Engineer: The surface this binder covers is a patch of helices and loops on bacterial dihydropteroate synthase, an enzyme of folate synthesis. The design is a 92-residue minibinder.

Target sequence: MHIPHQFICGKYQLDLTRPHVMGIVNVTPDSFSDGGRYASTELAVSHALQLAAEGADILDIGGESTRPNATPVGLEEELSRVIPVIERLAKEVEVPLSIDTYKPEVMREAVKAGAAIINDIRGLQEPGAVAVAAETNAGICIMHMQGTPQTMQQNPVYEDVVAEVRAFLLERLQACEAAGIPAERIVLDPGFGFGKRTVHNIALLNGLPDILELGRPLLVGLSRKSVLGQIVGSDVDQRLHASLAASVIAAMKGGRIIRVHDVKATVDALKVVNAVVTA

Starting binder: DDADIDIDLDLLRRQARRQLAAAGDDDDDGYYQIDEMVYYLRQLARRTRRARRRGDRRRYDELRELFLGVLELLYDEFGLTEEEREEVRRRR

Backbone model:
């Protein structure tokens, strides 16, 4: 199986012949009080710099929780959280910055501020999202989710989760290409834990090669998720080893961007993967 | 003088995690956020105390205010009650 290896994202051209690590940076709320706004930005920047020093290839900046029960964040609030962080990091790190958002206005402003990748859990389904992505030269990560963050875990049902996720991602890929976004700017994400039961997530991990047949690199995010806790019987803070195992499995099955909390450990694990597969 | 930053960070972590668990969230970046915020608070506390020992008043004030700001973010984000916030203060 030939794995597509070029990912063009703004001024960056990432060579995905080796797996890349995407480090997660969640920006805390309270952007409008003097102390809260300063502290939120300093915390996020400090964390992102640590992840870069640990070897993250991409830093993924998010200002809105995707938790099933999270309160939605308004446009102005989300902007006030993420834009200062992106502006600071664009001057201080060499790796591409990703904006984790589904709002077209946030995509536009984040790219202006220095983001090179748009990471959208809603597969660019928001009105105007495809158009905004097409106006930029950013890389695009499009993800499958059944439902919304608020509804996705209520009753997720699939006849064949691998086939259904693949069909969804194909349709979204085609929508992006029809809008003039070149294939080399697009990666696909099966959306582990987003509207899926444990059996669905296991089937998707096993079926990554089937999704790879769409001809685009895959982004995989399994870090610390409840499916791992259900497999090994552990709480979230005991999931490092399971997360590393899932990351290695994903990379061996063709995953090329691995989205994680534990950057240093994952970088080390994926160096072993790369040494083996290139022997 | 360091009373404002004399916080039981282990208890704070446990309280925040309990609040998050009570909200019923799963697959949650929130647990990771709690750990990262507590880690940062620990480093800030160490740096603040060091600045005080060195007599660096400006640096001390900056770090102390940052510590308190991050602490307030954690309290608000994870919904700690006034009783819980009082519990983590090492009373002095």
């Amino acid at each position: 199986m030939h794995i597509p290896h070029q990912f063009i994202c703004g001024k960056y051209q990432l060579d995905l012949t080796r797996p890349h690590v995407m480090g997660i940076v969640n920006v805390t709320p309270d952007s409008f009080s003097d102390g809260g706004r300063y502290a939120s930005t300093e915390l996020a920047v400090s964390h992102a710099l640590q992840l870069a020093a640990e070897g993250a290839d991409i830093l993924d900046i998010g200002g809105e929780s995707t938790r099933p029960n999270a309160t939605p964040v308004g446009l102005e609030e989300e902007l006030s959280r993420v834009i200062p962080v992106i502006e600071r990091l664009a001057k201080e790190v060499e790796v591409p910055l990703s904006i984790d958002t589904y709002k077209p206005e946030v995509m536009r402003e984040a790219v202006k501020a220095g983001a090179a990748i748009i990471n959208d859990i809603r597969g660019l389904q928001e009105p105007g999202a495809v158009a905004v992505a097409a106006e930029t030269n950013a890389g695009i990560c499009i993800m499958h989710m059944q439902g919304t963050p608020q509804t996705m875990q209520q009753n997720p049902v699939y006849e064949d989760v691998v086939a259904e996720v693949r069909a969804f991602l194909l349709e979204r890929l085609q929508a992006c290409e029809a809008a003039g976004i070149p294939a080399e700017r697009i990666v696909l994400d099966p959306g582990f834990g987003f509207g899926k039961r444990t059996v669905h997530n296991i089937a998707l991990l096993n079926g990554l090669p089937d999704i790879l047949e769409l001809g685009r690199p895959l982004l995989v995010g399994l870090s610390r998720k409840s499916v791992l806790g259900q497999i090994v019987g552990s709480d979230v803070d005991q999931r490092l080893h399971a997360s590393l195992a899932a990351s290695v499995i994903a990379a061996m099955k063709g995953g090329r961007i691995i989205r994680v909390h534990d950057v240093k450990a994952t970088v080390d694990a994926l160096k072993v993967v790369n040494a083996v597969v290139t022997a | 003088d360091d009373a404002d930053i004399d916080i039981d960070l282990d208890l704070l972590r446990r309280q925040a995690r309990r609040q998050l668990a009570a909200a019923g969230d799963d697959d949650d970046d929130g647990y990771y956020q709690i750990d990262e915020m507590v880690y940062y608070l620990r480093q800030l506390a160490r740096r603040t105390r060091r600045a005080r020992r060195r007599g660096d008043r400006r640096r001390y004030d900056e770090l102390r205010e940052l510590f308190l700001g991050v602490l307030e973010l954690l309290y608000d984000e994870f919904g700690l009650t006034e009783e819980e916030r009082e519990e983590v203060r090492r009373r002095r």

How do they meet?

Analyst: The binder's second helix lies across target T28, L43, H47, R224 and H261. Its third helix covers the target's P29 loop and the helix around A39, while its first helix and the following loop form salt bridges with target D237 and R67. All structures and outcomes here are computed predictions, with no binding measurements behind them. Each mutant is compared with the working design, the best so far, which is initially the starting binder.

Engineer: What does D27Y+M37F+L73F do in the binder?

Analyst: It is predicted to be severely damaging. In the working design, M37 rests against target T28 and L43, and L73 against target D30, G36, A39 and S40, while D27 in the loop has no lasting partner. The mutant cannot be placed reliably on the target. Rigid rings may fit poorly where aliphatic side chains sat, but no single substitution can be blamed.

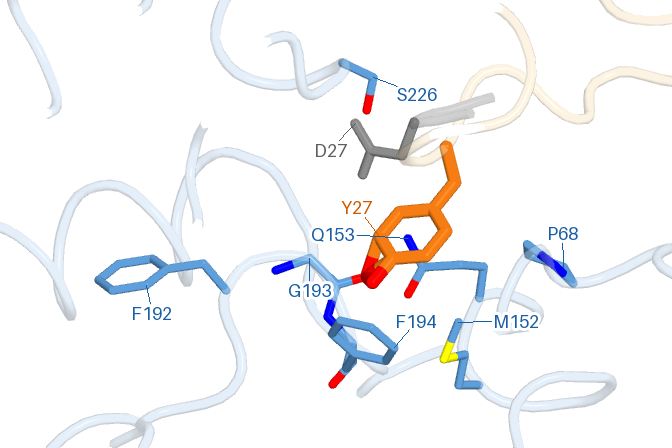
D27Y, with the old side chain gray, the new one orange, and target residues including P68, F194 and S226 blue. Only one of the repeated predictions is pictured each time, with dashes for its possible hydrogen bonds; the text follows the consensus of the predictions, so the two can differ.

Engineer: And R17L+D25N+Q33F?

Analyst: Predicted binding is greatly reduced. Binder R17 and D25 lose the charges that pair with target D237 and R67, and Q33, which only grazes target N26, T28 and R67, becomes a bulky ring. No dependable bound arrangement emerges, so lost charge and added bulk both remain possible causes.

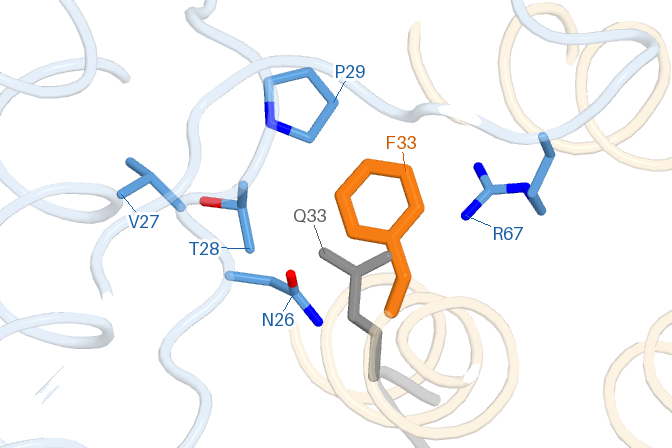
Q33F beside target N26, T28 and R67.

Engineer: What about Y32W alone?

Analyst: That is predicted to be highly damaging. Y32, on the second helix, lies against target R224 and H261 and hydrogen-bonds to H47 and the H261 backbone. Tryptophan keeps the packing and reaches target D262, but makes neither bond. This suggests that the site needs the tyrosine hydroxyl, for which a larger ring does not compensate.

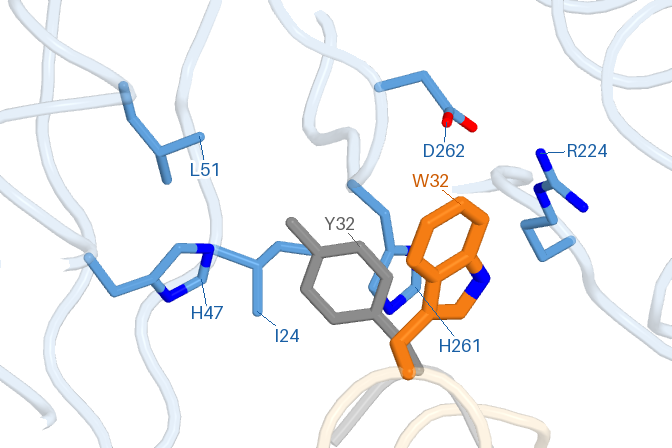
Y32W among target H47, R224, H261 and D262.

Engineer: How does D25Y+D26H+M37Y fare?

Analyst: Predicted binding is sharply reduced. Y25 still touches target R67, but without the salt bridge. H26 skims target S226, as aspartate did, along with V236 and R239. Y37 keeps methionine's partners, target T28 and L43. Removing negative charge near target arginines may hurt, as may a ring at position 37, but this mutant cannot separate them.

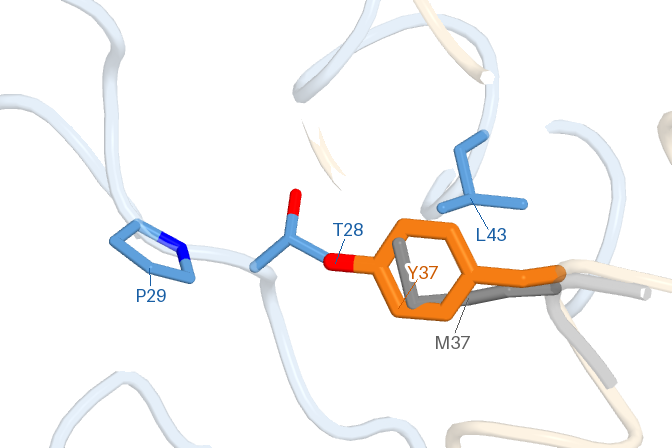
M37Y with target T28, P29 and L43.

Engineer: What happens with A23G+Y31Q+L66Y?

Analyst: The combination is predicted to be very damaging. Originally, A23 brushes target N69, Y31 leans on target V236, and L66 sits against target Y38, A39 and E42. The mutant has no trustworthy placement. Glycine could loosen the first helix, glutamine gives up an aromatic face, and tyrosine might crowd the leucine's site, though all of this is inference.

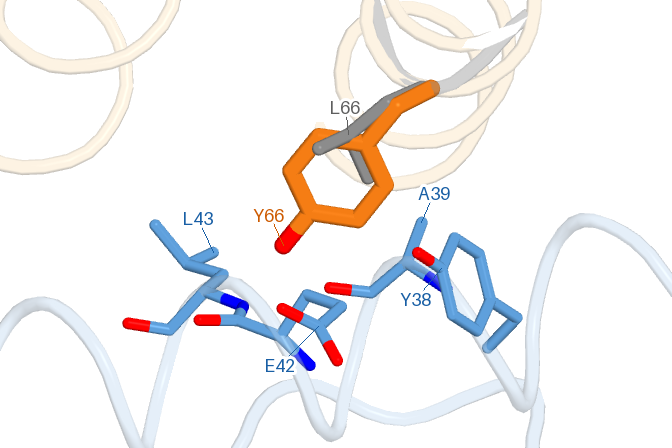
L66Y laid onto the earlier design's pose, with target Y38, A39, E42 and L43.

Engineer: And Q33N?

Analyst: Predicted binding is strongly reduced. The amide is just one carbon shorter, yet it leaves its light contacts with target N26, T28 and R67 for R224, and the binder shifts. The bridges from binder R13 to target D237 and binder D25 to target R67 disappear, as does the bond from Y32 to target H47. Instead, L20 meets target V236, and D25 meets target S226 and R239. Glutamine's reach may help set how the helix sits.

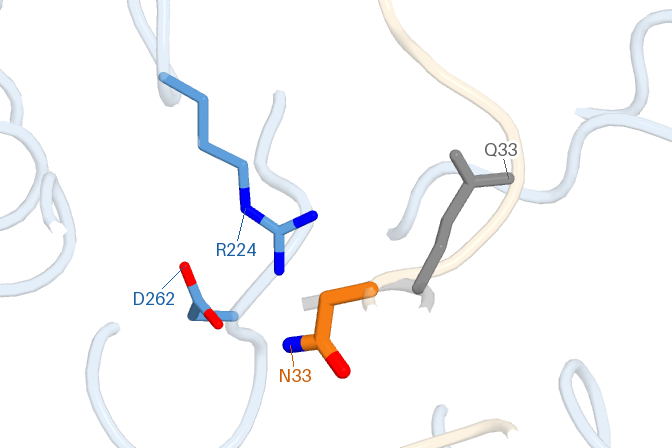
Q33N with target R224 and D262, the old binder laid onto the new pose.

Engineer: What does Y40Q do?

Analyst: It is predicted to be severely damaging. Y40, further along the second helix, covers target L43 and S46, and with glutamine there the binder finds no convincing position. A flexible polar side chain is probably a poor replacement for a broad ring against leucine.

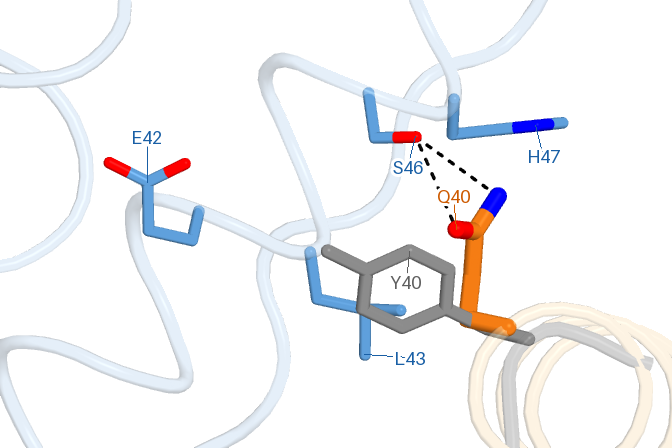
Y40Q facing target E42, L43, S46 and H47.

Engineer: How about D26I+D29L+L73Q?

Analyst: Predicted binding is reduced by a wide margin. D26 only grazes target S226, but D29 hydrogen-bonds to target H261, which a leucine side chain cannot do. L73Q puts a polar group where leucine nestles by target G36 and A39. Either mismatch could matter, though the modelled complex is too uncertain to show new contacts.

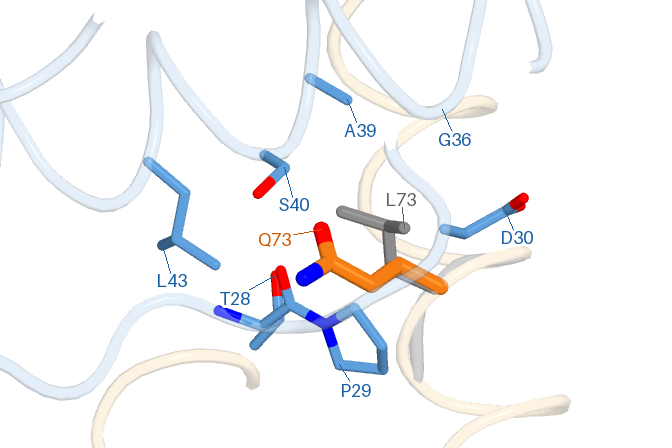
L73Q laid onto the earlier design's pose, with target D30, G36, A39 and S40.

Engineer: And A23Q+L66K+L73M?

Analyst: This mutant is predicted to be highly damaging. It enlarges A23 near target N69 and replaces both third-helix leucines around target A39, one with a charged chain and one with a more flexible hydrophobic chain. No reliable complex results. Compact leucines may suit that surface, but neither is tested alone.

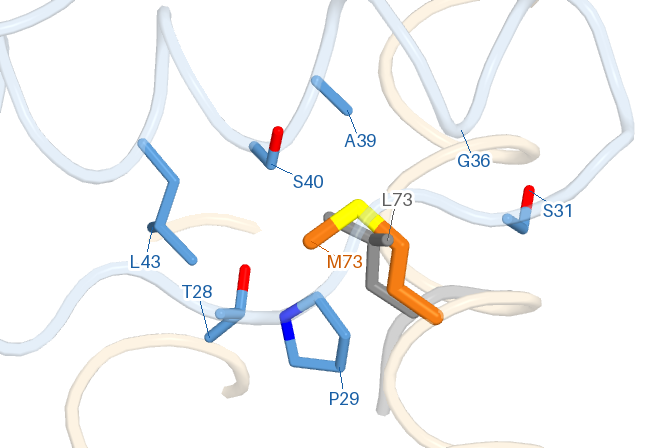
L73M near target P29, G36, A39 and S40.

Engineer: What comes of D28G+E36D+G69A?

Analyst: Predicted binding is much reduced. The shorter D36 stays against target H47 but loses glutamate's hydrogen bond, and binder R13 loses its bridge to target D237. G28 brushes target V236 where aspartate had no steady partner, and A69 adds a faint touch on target G35 to that on A39. Glycine might destabilize the second helix, but the contacts single out no cause.

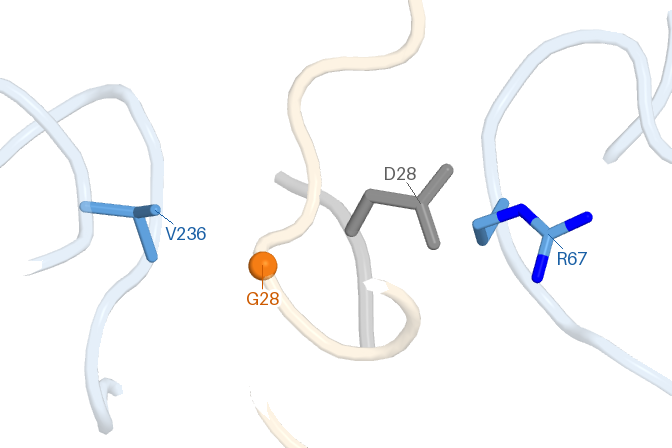
D28G with target R67 and V236.

Engineer: What about D27Q+D28Y+D29L?

Analyst: It is predicted to be very damaging. Of these aspartates, only D29 has a steady contact, its bond to target H261, and the mutant's placement is unresolved. Both mutants containing D29L fare badly, although always with other substitutions. Stripping an acidic stretch near the target's arginines could also contribute.

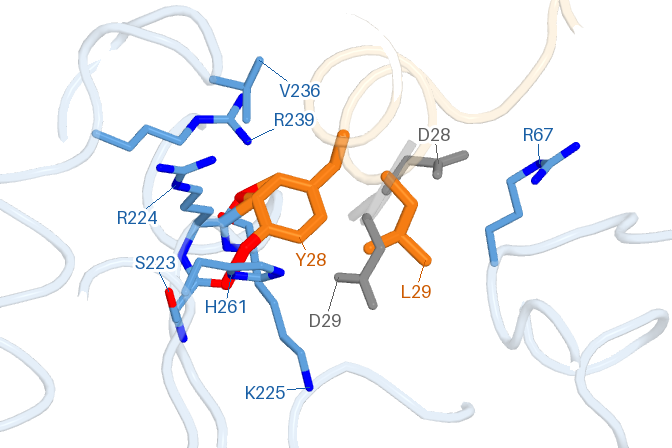
D28Y and D29L among target R67, R224, K225, R239 and H261.

Engineer: And D25E?

Analyst: Predicted binding is improved, and this becomes the working design. In the binder's loop, D25 formed a salt bridge with target R67, whereas E25 rests on target P68. That particular bridge therefore seems dispensable. The extra methylene may help the side chain reach the proline while keeping the negative charge that asparagine and tyrosine removed.

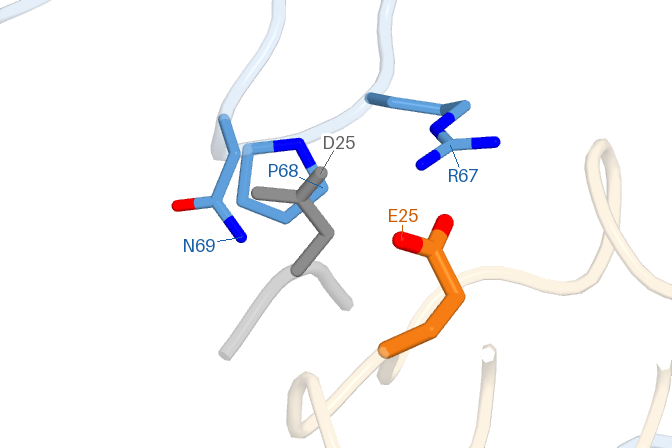
D25E beside target R67, P68 and N69.

Engineer: How does G30A+Y39R+Y40F fare?

Analyst: It is predicted to be advantageous, and all three are carried forward. F40 covers target E42, L43 and S46, just as Y40 does in the D25E design. Together with Y40Q, this suggests that the ring matters more than its hydroxyl. R39 lightly touches target H47 as well as Q50, which tyrosine grazed. A30, like glycine, has no steady partner but may stabilize the helix. Binder E36 loses its hydrogen bond to target H47, and the contacts do not reveal which substitution brings the gain.

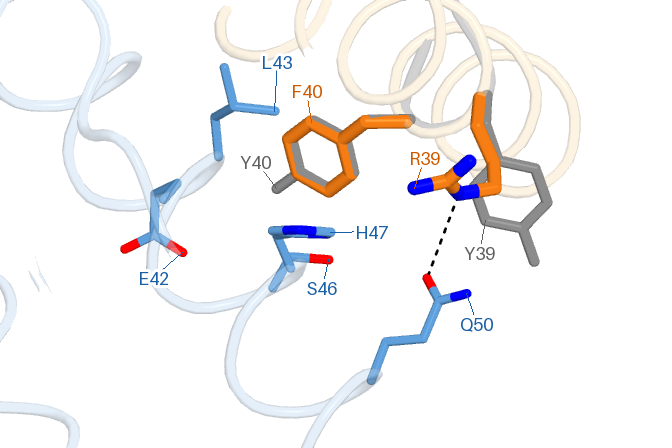
Y40F and Y39R with target E42, L43, S46, H47 and Q50.

Engineer: What does E77Y do?

Analyst: It is predicted to be tolerated, with binding essentially unchanged. Either side chain on the third helix lies against target P29, so that contact apparently needs no charge. Elsewhere, binder D28 gains contact with target R239, while Q33 stops packing against target T28. The working design keeps E77.

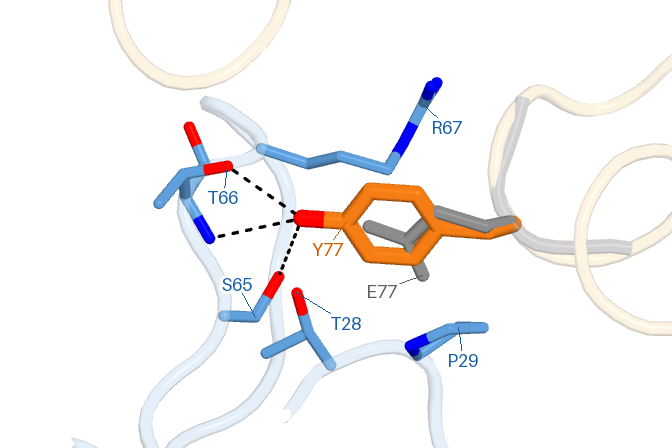
E77Y near target T28, P29 and R67.

Engineer: And E36V?

Analyst: Predicted binding is improved, so V36 joins the working design. Glutamate now only leans on target H47, and valine preserves that contact without the charge. Binder Q33 also switches from packing against target T28 to hydrogen-bonding with it. Plausibly, removing a carboxylate that has no bonding partner lowers the cost of excluding water. The earlier E36D kept that charge, though it came with other substitutions.

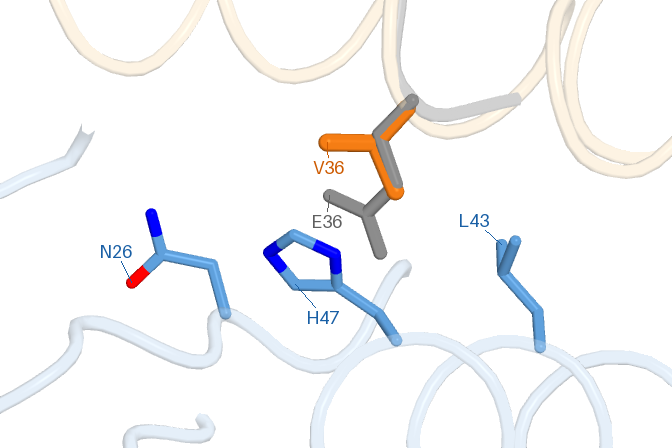
E36V with target N26, L43 and H47.

Engineer: Which design is best overall?

Analyst: The one carrying D25E+G30A+E36V+Y39R+Y40F. Its predicted binding is greatly improved over the start, and its interface is modelled with confidence.

Final binder: DDADIDIDLDLLRRQARRQLAAAGEDDDDAYYQIDVMVRFLRQLARRTRRARRRGDRRRYDELRELFLGVLELLYDEFGLTEEEREEVRRRR

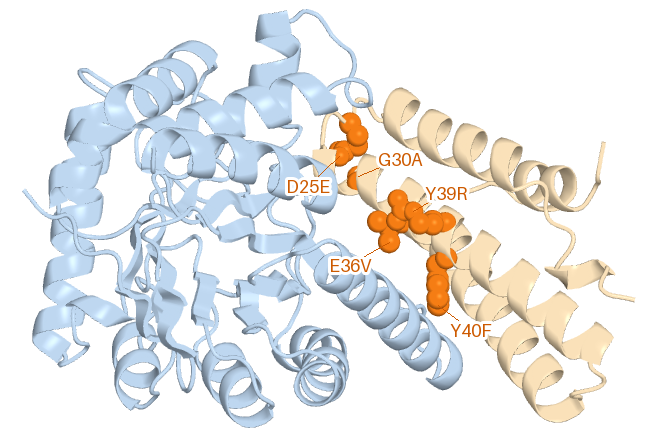
The final complex, with the target pale blue, the binder pale orange, and side chains that differ from the start as orange spheres.

Engineer: What does this target want from a binder?

Analyst: The predictions favor an interface built on the second helix. It has tyrosine at 32, bonding to the target's H261 backbone, and glutamine at 33, bonding to target T28 and the N26 backbone. A small hydrophobic residue at 36 meets target H47, while methionine at 37 and an aromatic ring at 40 cover target L43. On the flanks, Y31 rests on target V236, and L66 and L73 surround target A39. Position 77 accepts glutamate or tyrosine.

They also favor an acidic stretch from 25 to 29. In the final model, binder D26 and D27 pair with target R239 and R67, and D28 and D29 bond to the target's K225 backbone and H261. Binder R17 supplies the opposite charge for target D237.

The clearest things to avoid are Y32W, Q33N and Y40Q, each predicted to be very damaging alone. Rings at 37, replacing L66 or L73, and neutralizing the acidic stretch also look unfavorable, but that evidence comes only from combined substitutions.